User: The target is protein YohF from Gammaproteobacteria: MTKVAIVTASDSGIGKTTALMLAERGFDIGVTWHSDEQGARDTCREVEAQGRRAEAIHLDLSTLPQGAQAIETLIARFGRLDVLVNNAGAMTKSALPGYAI

The starting antibody Fv, with its heavy (HC) and light (LC) chains each numbered sequentially: VH: QVQLVESGGGVVRPGRSLRLSCAASGFTFSDYIMNWVRQAPGKGLEWVAYISIDGDRKYYRDSVKGRFTISRDDSKNTLYLQMNSLRTEDTAVYYCARVPDNDRRRSESRLALDVWGLGTTVTVSS VL: DIVMTQSPLSLSVTPGEPASISCRSSQSLDGSLGDKDLDWYLQKPGHSPQLLIYLASNRASGVPDRFSGSGSGTEYTLKISRVEAEDVGVYYCMQTRNVRFTFGQGTKLEIK

Co-folded model of the target and the binder:
């Protein structure tokens, strides 16, 4: 089964670079965005250009841990999670139990 | 041929427990997301529970959370629903249902339920 | 949770005539790449449900081409171009946009 990585705040910058590097290594990618939906769509298209599956979801990191429902919804779409990359620095383990980074 | 067959339904009093089983055949069960869906007599369909491919993620409708546990045994090609503290409103036909393989080249079918079991009836009455 | 509302709840159709069933969602079902996370099921009398349409508009395997789905955002439609006797049953839409998936309440299709 294809491994899945979710990279928070991967609409641009280091998060986007991380997502694309994981896609190169054979992961399907979950992308999150807060204010730049187009940036998230661009990341998804670049992941798909590598032949990998991409999904994006809005995530307001200021609402964590209560807002972690968006991450759970994204995991449910893929059916597994192998890697979670917390690019935003605000997420706690209590909001995302069972993840290993 | 792809097939899902539920068992373990029955008539029980409120507060009791039942364990439902869903036997899978004709496909590589360990590659698939699985769900339970129920239907009360004369009523519509109601999603109950979801289990991930590796069994690590489980989601429930609010009304059963804390009472029901979905699980899978991939070595036996079997999905389970442990139903504790049963209530009269849990009376329904219970279906297991499969999500298609989420291969990266098959993005057209995400979480649809493409194969359904025959159903097993649970009646909770005093 | 996303509330799914079907209309009509009951529909009586003369064989050979078209039928249309709508499904509204309390939130957009549009996915990240324009996918529409809305599926349609048919439950024939005495049978388990069967998948008809996935991702709003794609017919499942073995489903006749007289069935079609369309829609986006919060509004979705299932159409049957020419109703046949075997189309009798209850039609459900289901959203898979957010976890804790939800069905519409169902639309019963009958033959006049």

Model: All structures and binding outcomes here are computational predictions, and none has been measured.

User: How does the variant with HC I33N, LC S32Y and LC R97H stack up against the start?

Model: HC Ile33 rests on target Gly79, while LC Ser32 and Arg97 hydrogen-bond to target Ala56 and Arg77, respectively. The variant falls behind in predicted binding. It has no reliable pose, and no single substitution can be blamed.

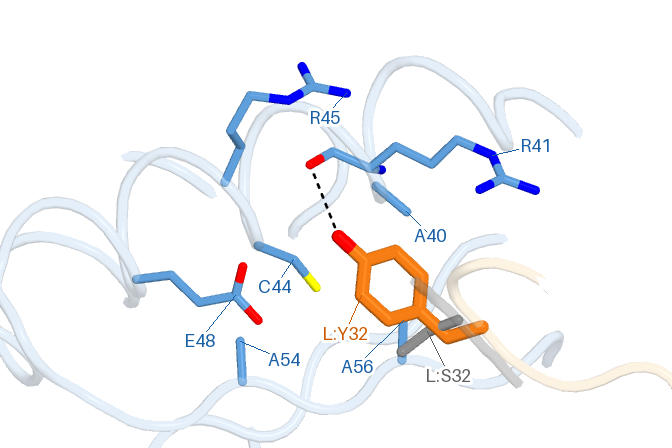
LC S32Y near target Arg41, Cys44 and Ala56, with the old side chain gray, the new one orange and target residues blue. Dashes in these pictures mark polar contacts in a single prediction; a bond that most other predictions lack is treated as absent in the text.

User: Would HC Y59R make the complex more or less stable?

Model: HC Tyr59 hydrogen-bonds to target Glu72 and lies against it and Ala76. The complex is predicted to be less stable. Arginine might seem to suit a nearby glutamate, but no dependable pose supports that pairing.

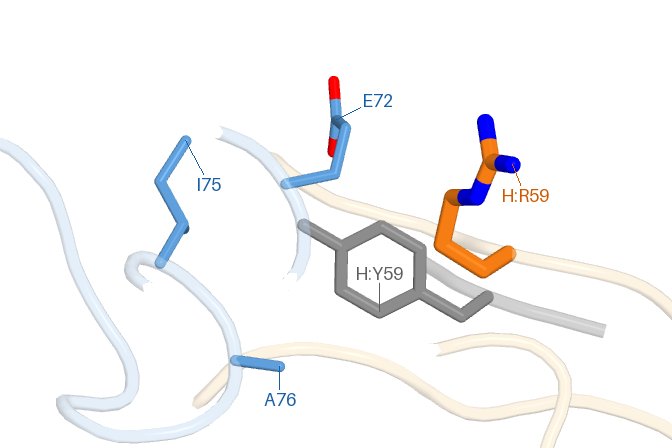
HC Y59R beside target Glu72, Ile75 and Ala76.

User: Do HC I33K, HC L111Y and LC A60F make a weaker binder?

Model: HC Ile33 touches target Gly79, HC Leu111 touches target Ala76 and Arg77, and LC Ala60 has no consistent contact. Yes, it is predicted to be weaker, with an uncertain pose. Added charge or bulk may disturb close packing.

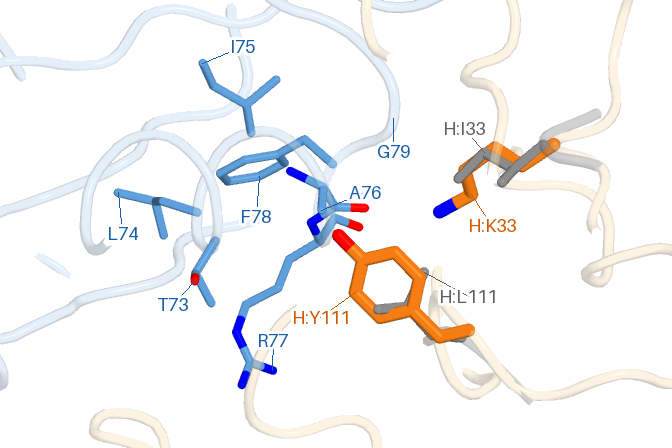
HC L111Y and I33K, overlaid on the earlier pose, near target Ala76, Arg77 and Gly79.

User: Characterise the outcome of HC I53K, HC R57S and LC V99Y.

Model: HC Ile53 meets target Met1 and Gly79, HC Arg57 forms a salt bridge with target Glu72, and LC Val99 touches target Thr73. Predicted binding is impaired, with no clear pose. Losing the salt bridge is one of several possible causes.

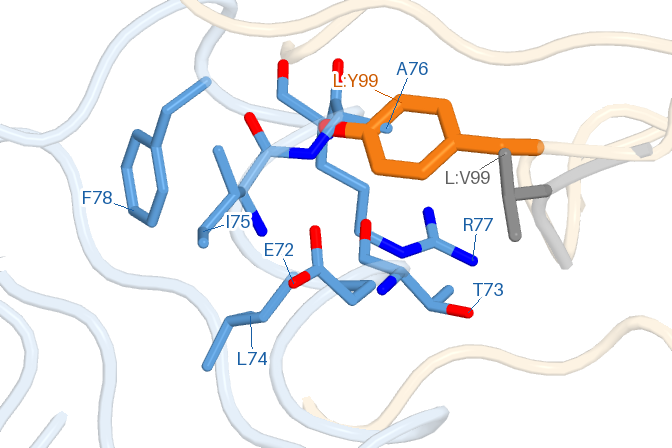
LC V99Y, overlaid on the earlier pose, near target Glu72 and Thr73.

User: How does LC D37Y compare with the running best?

Model: LC Asp37 forms a salt bridge with target Arg77. The variant is ahead in predicted binding and becomes the running best. Tyrosine lies against Arg77 and hydrogen-bonds to target Glu55, while LC Leu33 gains contact with target Arg41. A neutral, polar ring probably suits these adjacent opposite charges better than an acid does.

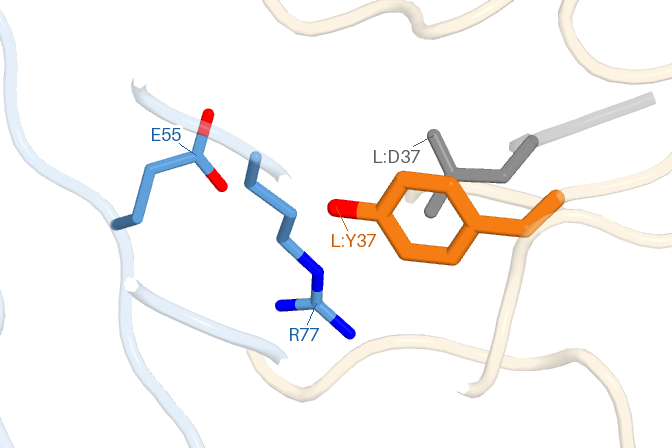
LC D37Y with target Glu55 and Arg77.

User: If HC Y50E went in, would the complex be more or less stable?

Model: HC Tyr50 sits against target Ala76 and hydrogen-bonds to its backbone. The modelled complex is far less stable and has no settled pose. Glutamate lacks both the ring and the hydroxyl donor, which may explain the loss.

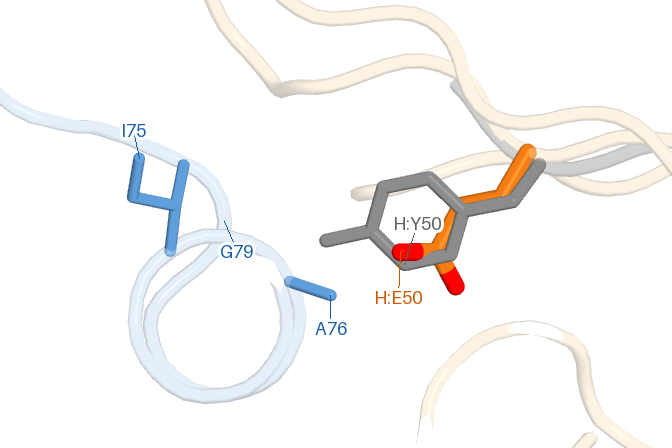
HC Y50E near target Ile75, Ala76 and Gly79.

User: I wonder whether HC S52A weakens binding.

Model: HC Ser52 only grazes target Gly79. Yes, predicted binding is much weaker, with no trustworthy pose. So slight a contact does not explain this; perhaps the hydroxyl supports the shape of its own loop.

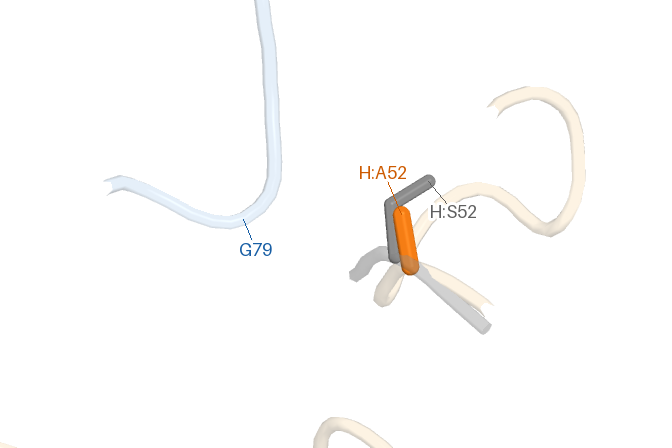
HC S52A beside target Gly79.

User: Characterise HC I53T with LC K36R and Y37D.

Model: HC Ile53 contacts target Met1 and Gly79, LC Lys36 has no regular partner, and LC Tyr37 engages target Glu55 and Arg77. Computed binding is severely impaired, and the pose is unresolved. Undoing the favorable tyrosine probably contributes.

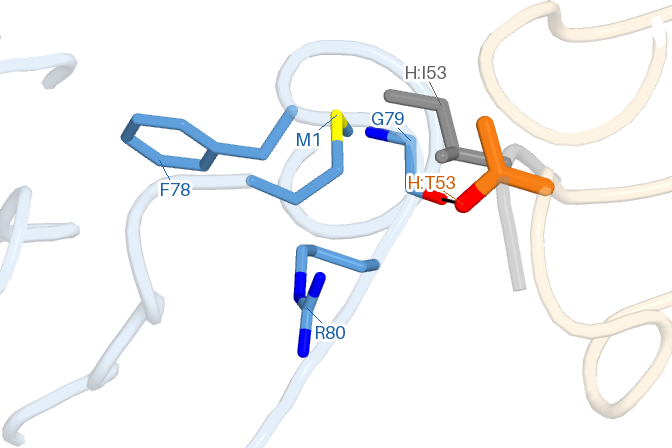
HC I53T near target Met1 and Gly79.

User: How does HC Y59V stack up?

Model: HC Tyr59 still hydrogen-bonds to target Glu72 and touches Ala76. Predicted binding is roughly level, so the running best stays. Valine hardly reaches Glu72, and HC Ile53 loses target Met1, but LC Val99 gains packing against target Glu72 and Thr73, possibly compensating.

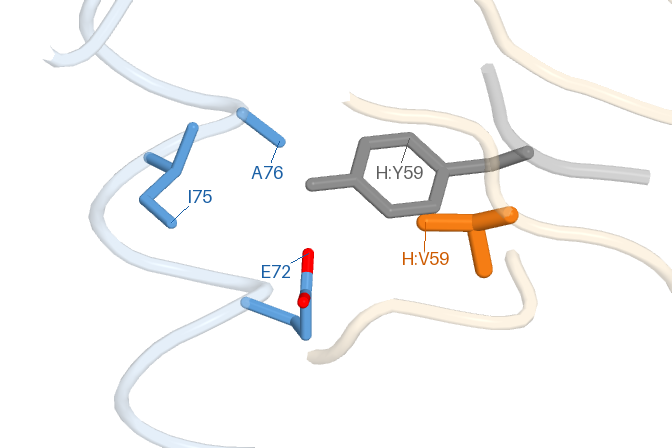
HC Y59V beside target Glu72 and Ala76.

User: Would LC S32T raise or lower the stability of the complex?

Model: LC Ser32 now touches target Ala56 and hydrogen-bonds to target Trp33 and, through its backbone, Arg41. The complex is predicted to be far more stable, and this substitution is carried forward. Threonine keeps those contacts and adds packing against Trp33, while LC Val99 gains contact with target Glu72 and Thr73. The extra methyl likely fills a small gap without sacrificing the hydroxyl.

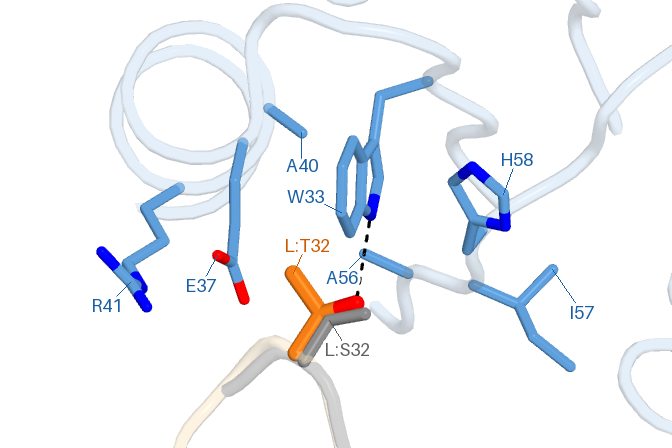
LC S32T among target Trp33, Arg41 and Ala56.

User: Is the binder weaker with HC I53S, HC L111Y and LC Y37D?

Model: HC Ile53 meets target Gly79, HC Leu111 covers target Ala76 and Arg77, and LC Tyr37 also engages Arg77. Yes, it is expected to be far weaker. No convincing pose emerges, though changing two partners of Arg77 could be costly.

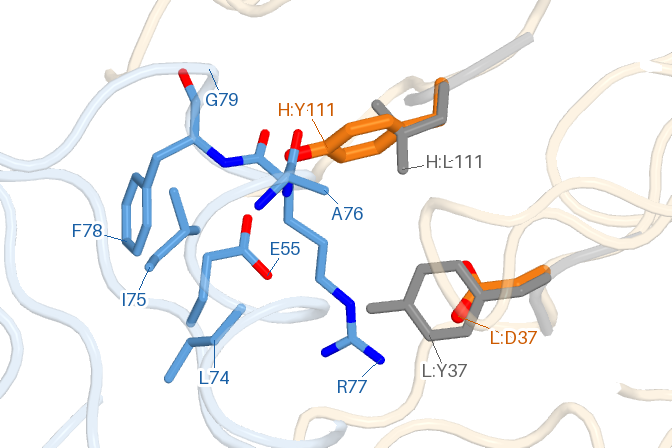
HC L111Y and LC Y37D, overlaid on the earlier pose, near target Glu55, Ala76 and Arg77.

User: Characterise HC I53L, S107R and E108R together.

Model: HC Ile53 touches target Gly79 and shares a backbone hydrogen bond with it. HC Ser107 hydrogen-bonds to target Glu48, and HC Glu108 brushes target Arg53 and Glu55. Predicted binding improves, so all three substitutions join the running best.

HC Leu53 keeps the Gly79 contacts and reaches target Met1. HC Arg107 has no lasting contact, and HC Arg108 only skims target Glu55. Elsewhere, HC Ser109 gains a hydrogen bond to target Arg53, and LC Asn98 meets target Gln69. Better packing or a shifted loop could be responsible, but no substitution can be credited alone.

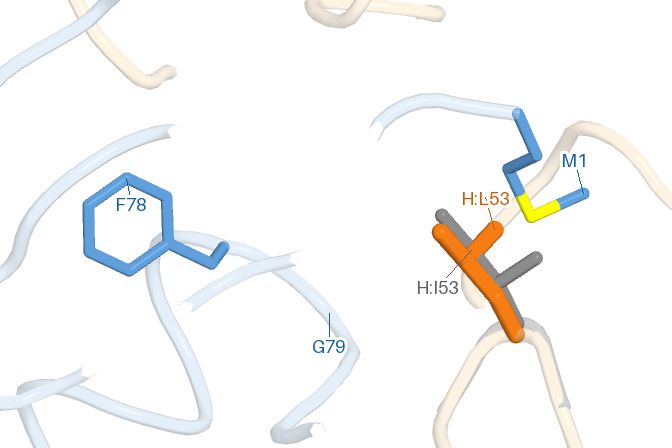
HC I53L near target Met1, Phe78 and Gly79.

User: Where does the variant with HC D103S, HC L111F and LC V99I stand?

Model: HC Asp103 sits near the like-charged target Asp28, HC Leu111 against target Ala76 and Arg77, and LC Val99 against target Glu72 and Thr73. It is far behind in predicted binding and cannot be placed reliably. The larger side chains may crowd the target helix.

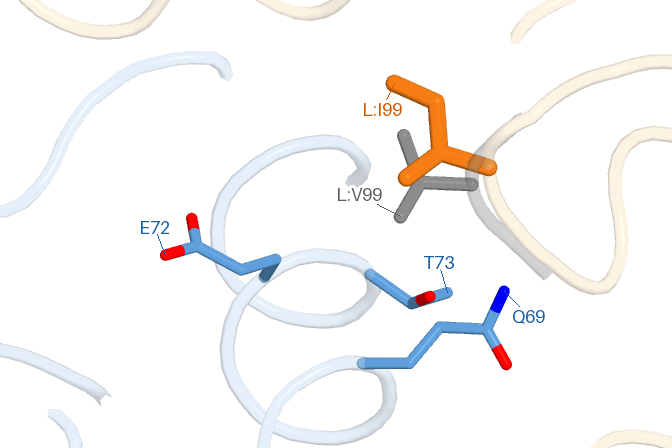
LC V99I, overlaid on the earlier pose, near target Gln69, Glu72 and Thr73.

User: With HC D103G, HC L111Y and LC Y37D, is the complex more or less stable?

Model: Both HC residues have the neighbors just described, and LC Tyr37 hydrogen-bonds to target Glu55 and Arg77. The prediction is far less stable, with no firm pose. Removing LC Tyr37 is again a plausible contributor.

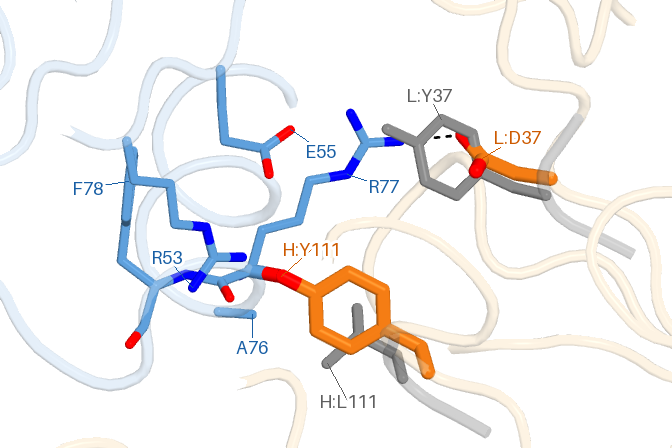
HC L111Y and LC Y37D near target Glu55, Ala76 and Arg77.

User: Can you tell me whether LC T32W weakens binding?

Model: LC Thr32 engages target Trp33, Arg41 and Ala56. Yes, modelled binding is far weaker. Tryptophan touches all three plus target Glu37, but the hydrogen bonds vanish, and LC Leu33 loses its packing against target Arg41, Glu55 and Ala56. The large ring seems to displace its neighbor.

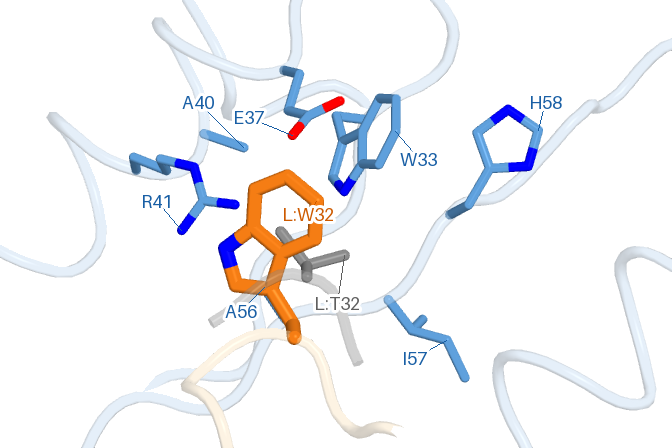
LC T32W among target Trp33, Glu37, Arg41 and Ala56.

User: Characterise the outcome of HC D103N.

Model: HC Asp103 lies close to target Asp28. Predicted binding is essentially unchanged, so aspartate stays. Asparagine removes the like-charge pairing and hydrogen-bonds to target Arg53, suggesting that neither matters much.

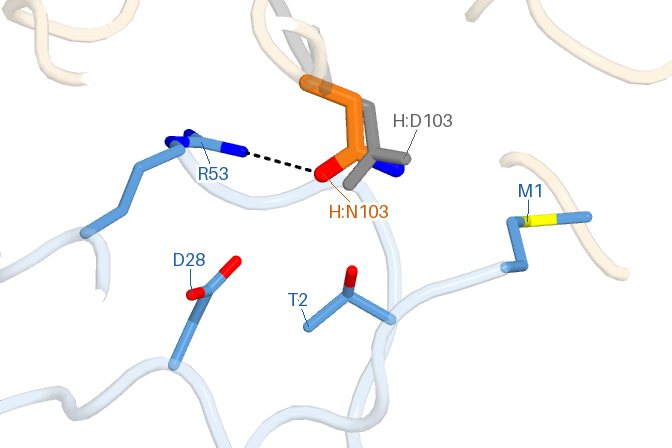
HC D103N near target Asp28 and Arg53.

User: How does HC Y50L fare against the running best?

Model: HC Tyr50 holds target Ala76 through packing and a hydrogen bond. The variant trails in predicted binding. Leucine makes no persistent contact, HC Tyr59 loses Ala76 too, and HC Arg104 approaches the like-charged target Arg52. Hydrophobicity alone apparently cannot replace tyrosine's reach and hydroxyl.

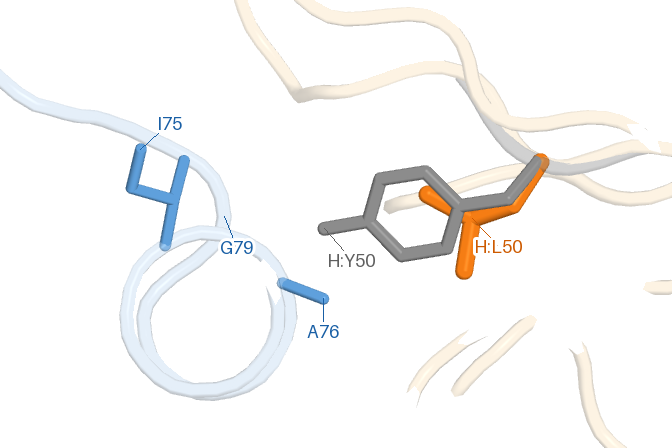
HC Y50L near target Ile75, Ala76 and Gly79.

User: Would LC L33I leave the complex more or less stable?

Model: LC Leu33 nestles against target Arg41, Cys44, Glu55 and Ala56. The complex is computed to be about equally stable, and leucine stays. Isoleucine keeps only the first two contacts, while HC Asp103 gains a hydrogen bond to target Thr2. The site seems to tolerate either branching pattern.

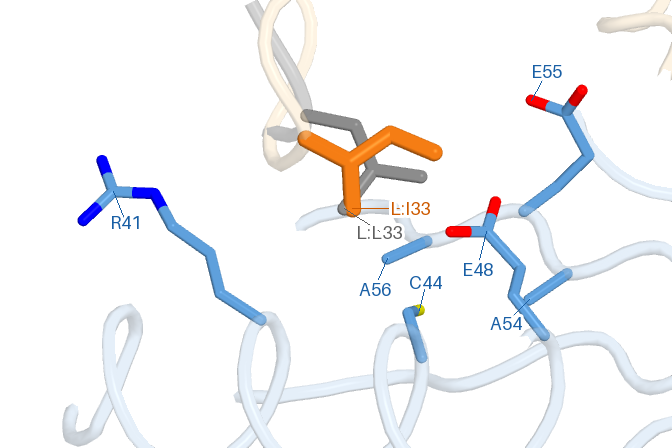
LC L33I near target Arg41, Cys44, Glu55 and Ala56.

User: Which design is best overall, and what does this target want?

Model: The best design carries HC I53L, S107R and E108R with LC S32T and D37Y, and is predicted to bind far better than the start: VH: QVQLVESGGGVVRPGRSLRLSCAASGFTFSDYIMNWVRQAPGKGLEWVAYISLDGDRKYYRDSVKGRFTISRDDSKNTLYLQMNSLRTEDTAVYYCARVPDNDRRRRRSRLALDVWGLGTTVTVSS VL: DIVMTQSPLSLSVTPGEPASISCRSSQSLDGTLGDKYLDWYLQKPGHSPQLLIYLASNRASGVPDRFSGSGSGTEYTLKISRVEAEDVGVYYCMQTRNVRFTFGQGTKLEIK

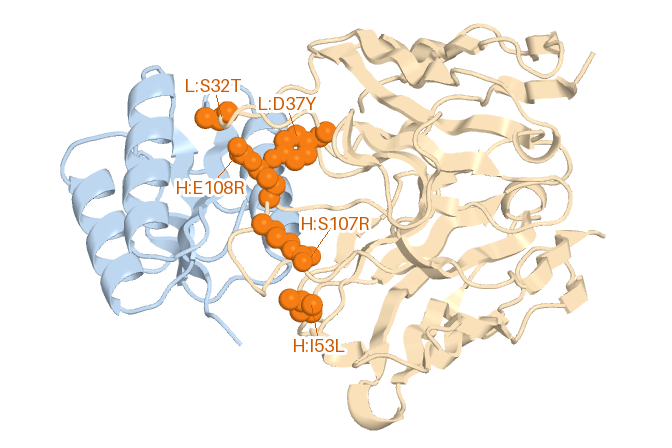
The whole final complex, with the target pale blue, the binder pale orange and side chains that differ from the start as orange spheres.

The predictions most clearly favor two side chains that combine packing with hydrogen bonding: a compact threonine at LC 32 against target Trp33 and Ala56, and a tyrosine at LC 37 spanning target Glu55 and Arg77. They also favor keeping HC Tyr50 on target Ala76 and HC Ser52 near target Gly79.

Aliphatic residues at HC 33, 53 and 111 and LC 99, plus the salt bridge from HC Arg57, line the target from Glu72 to Gly79. These look worth keeping, although the evidence comes only from combined substitutions. There is room for valine at HC 59, asparagine at HC 103 and isoleucine at LC 33.

The predictions disfavor bulky rings at LC 32, aspartate at LC 37, glutamate or leucine at HC 50, alanine at HC 52, arginine at HC 59 and, less certainly, aromatic residues at HC 111.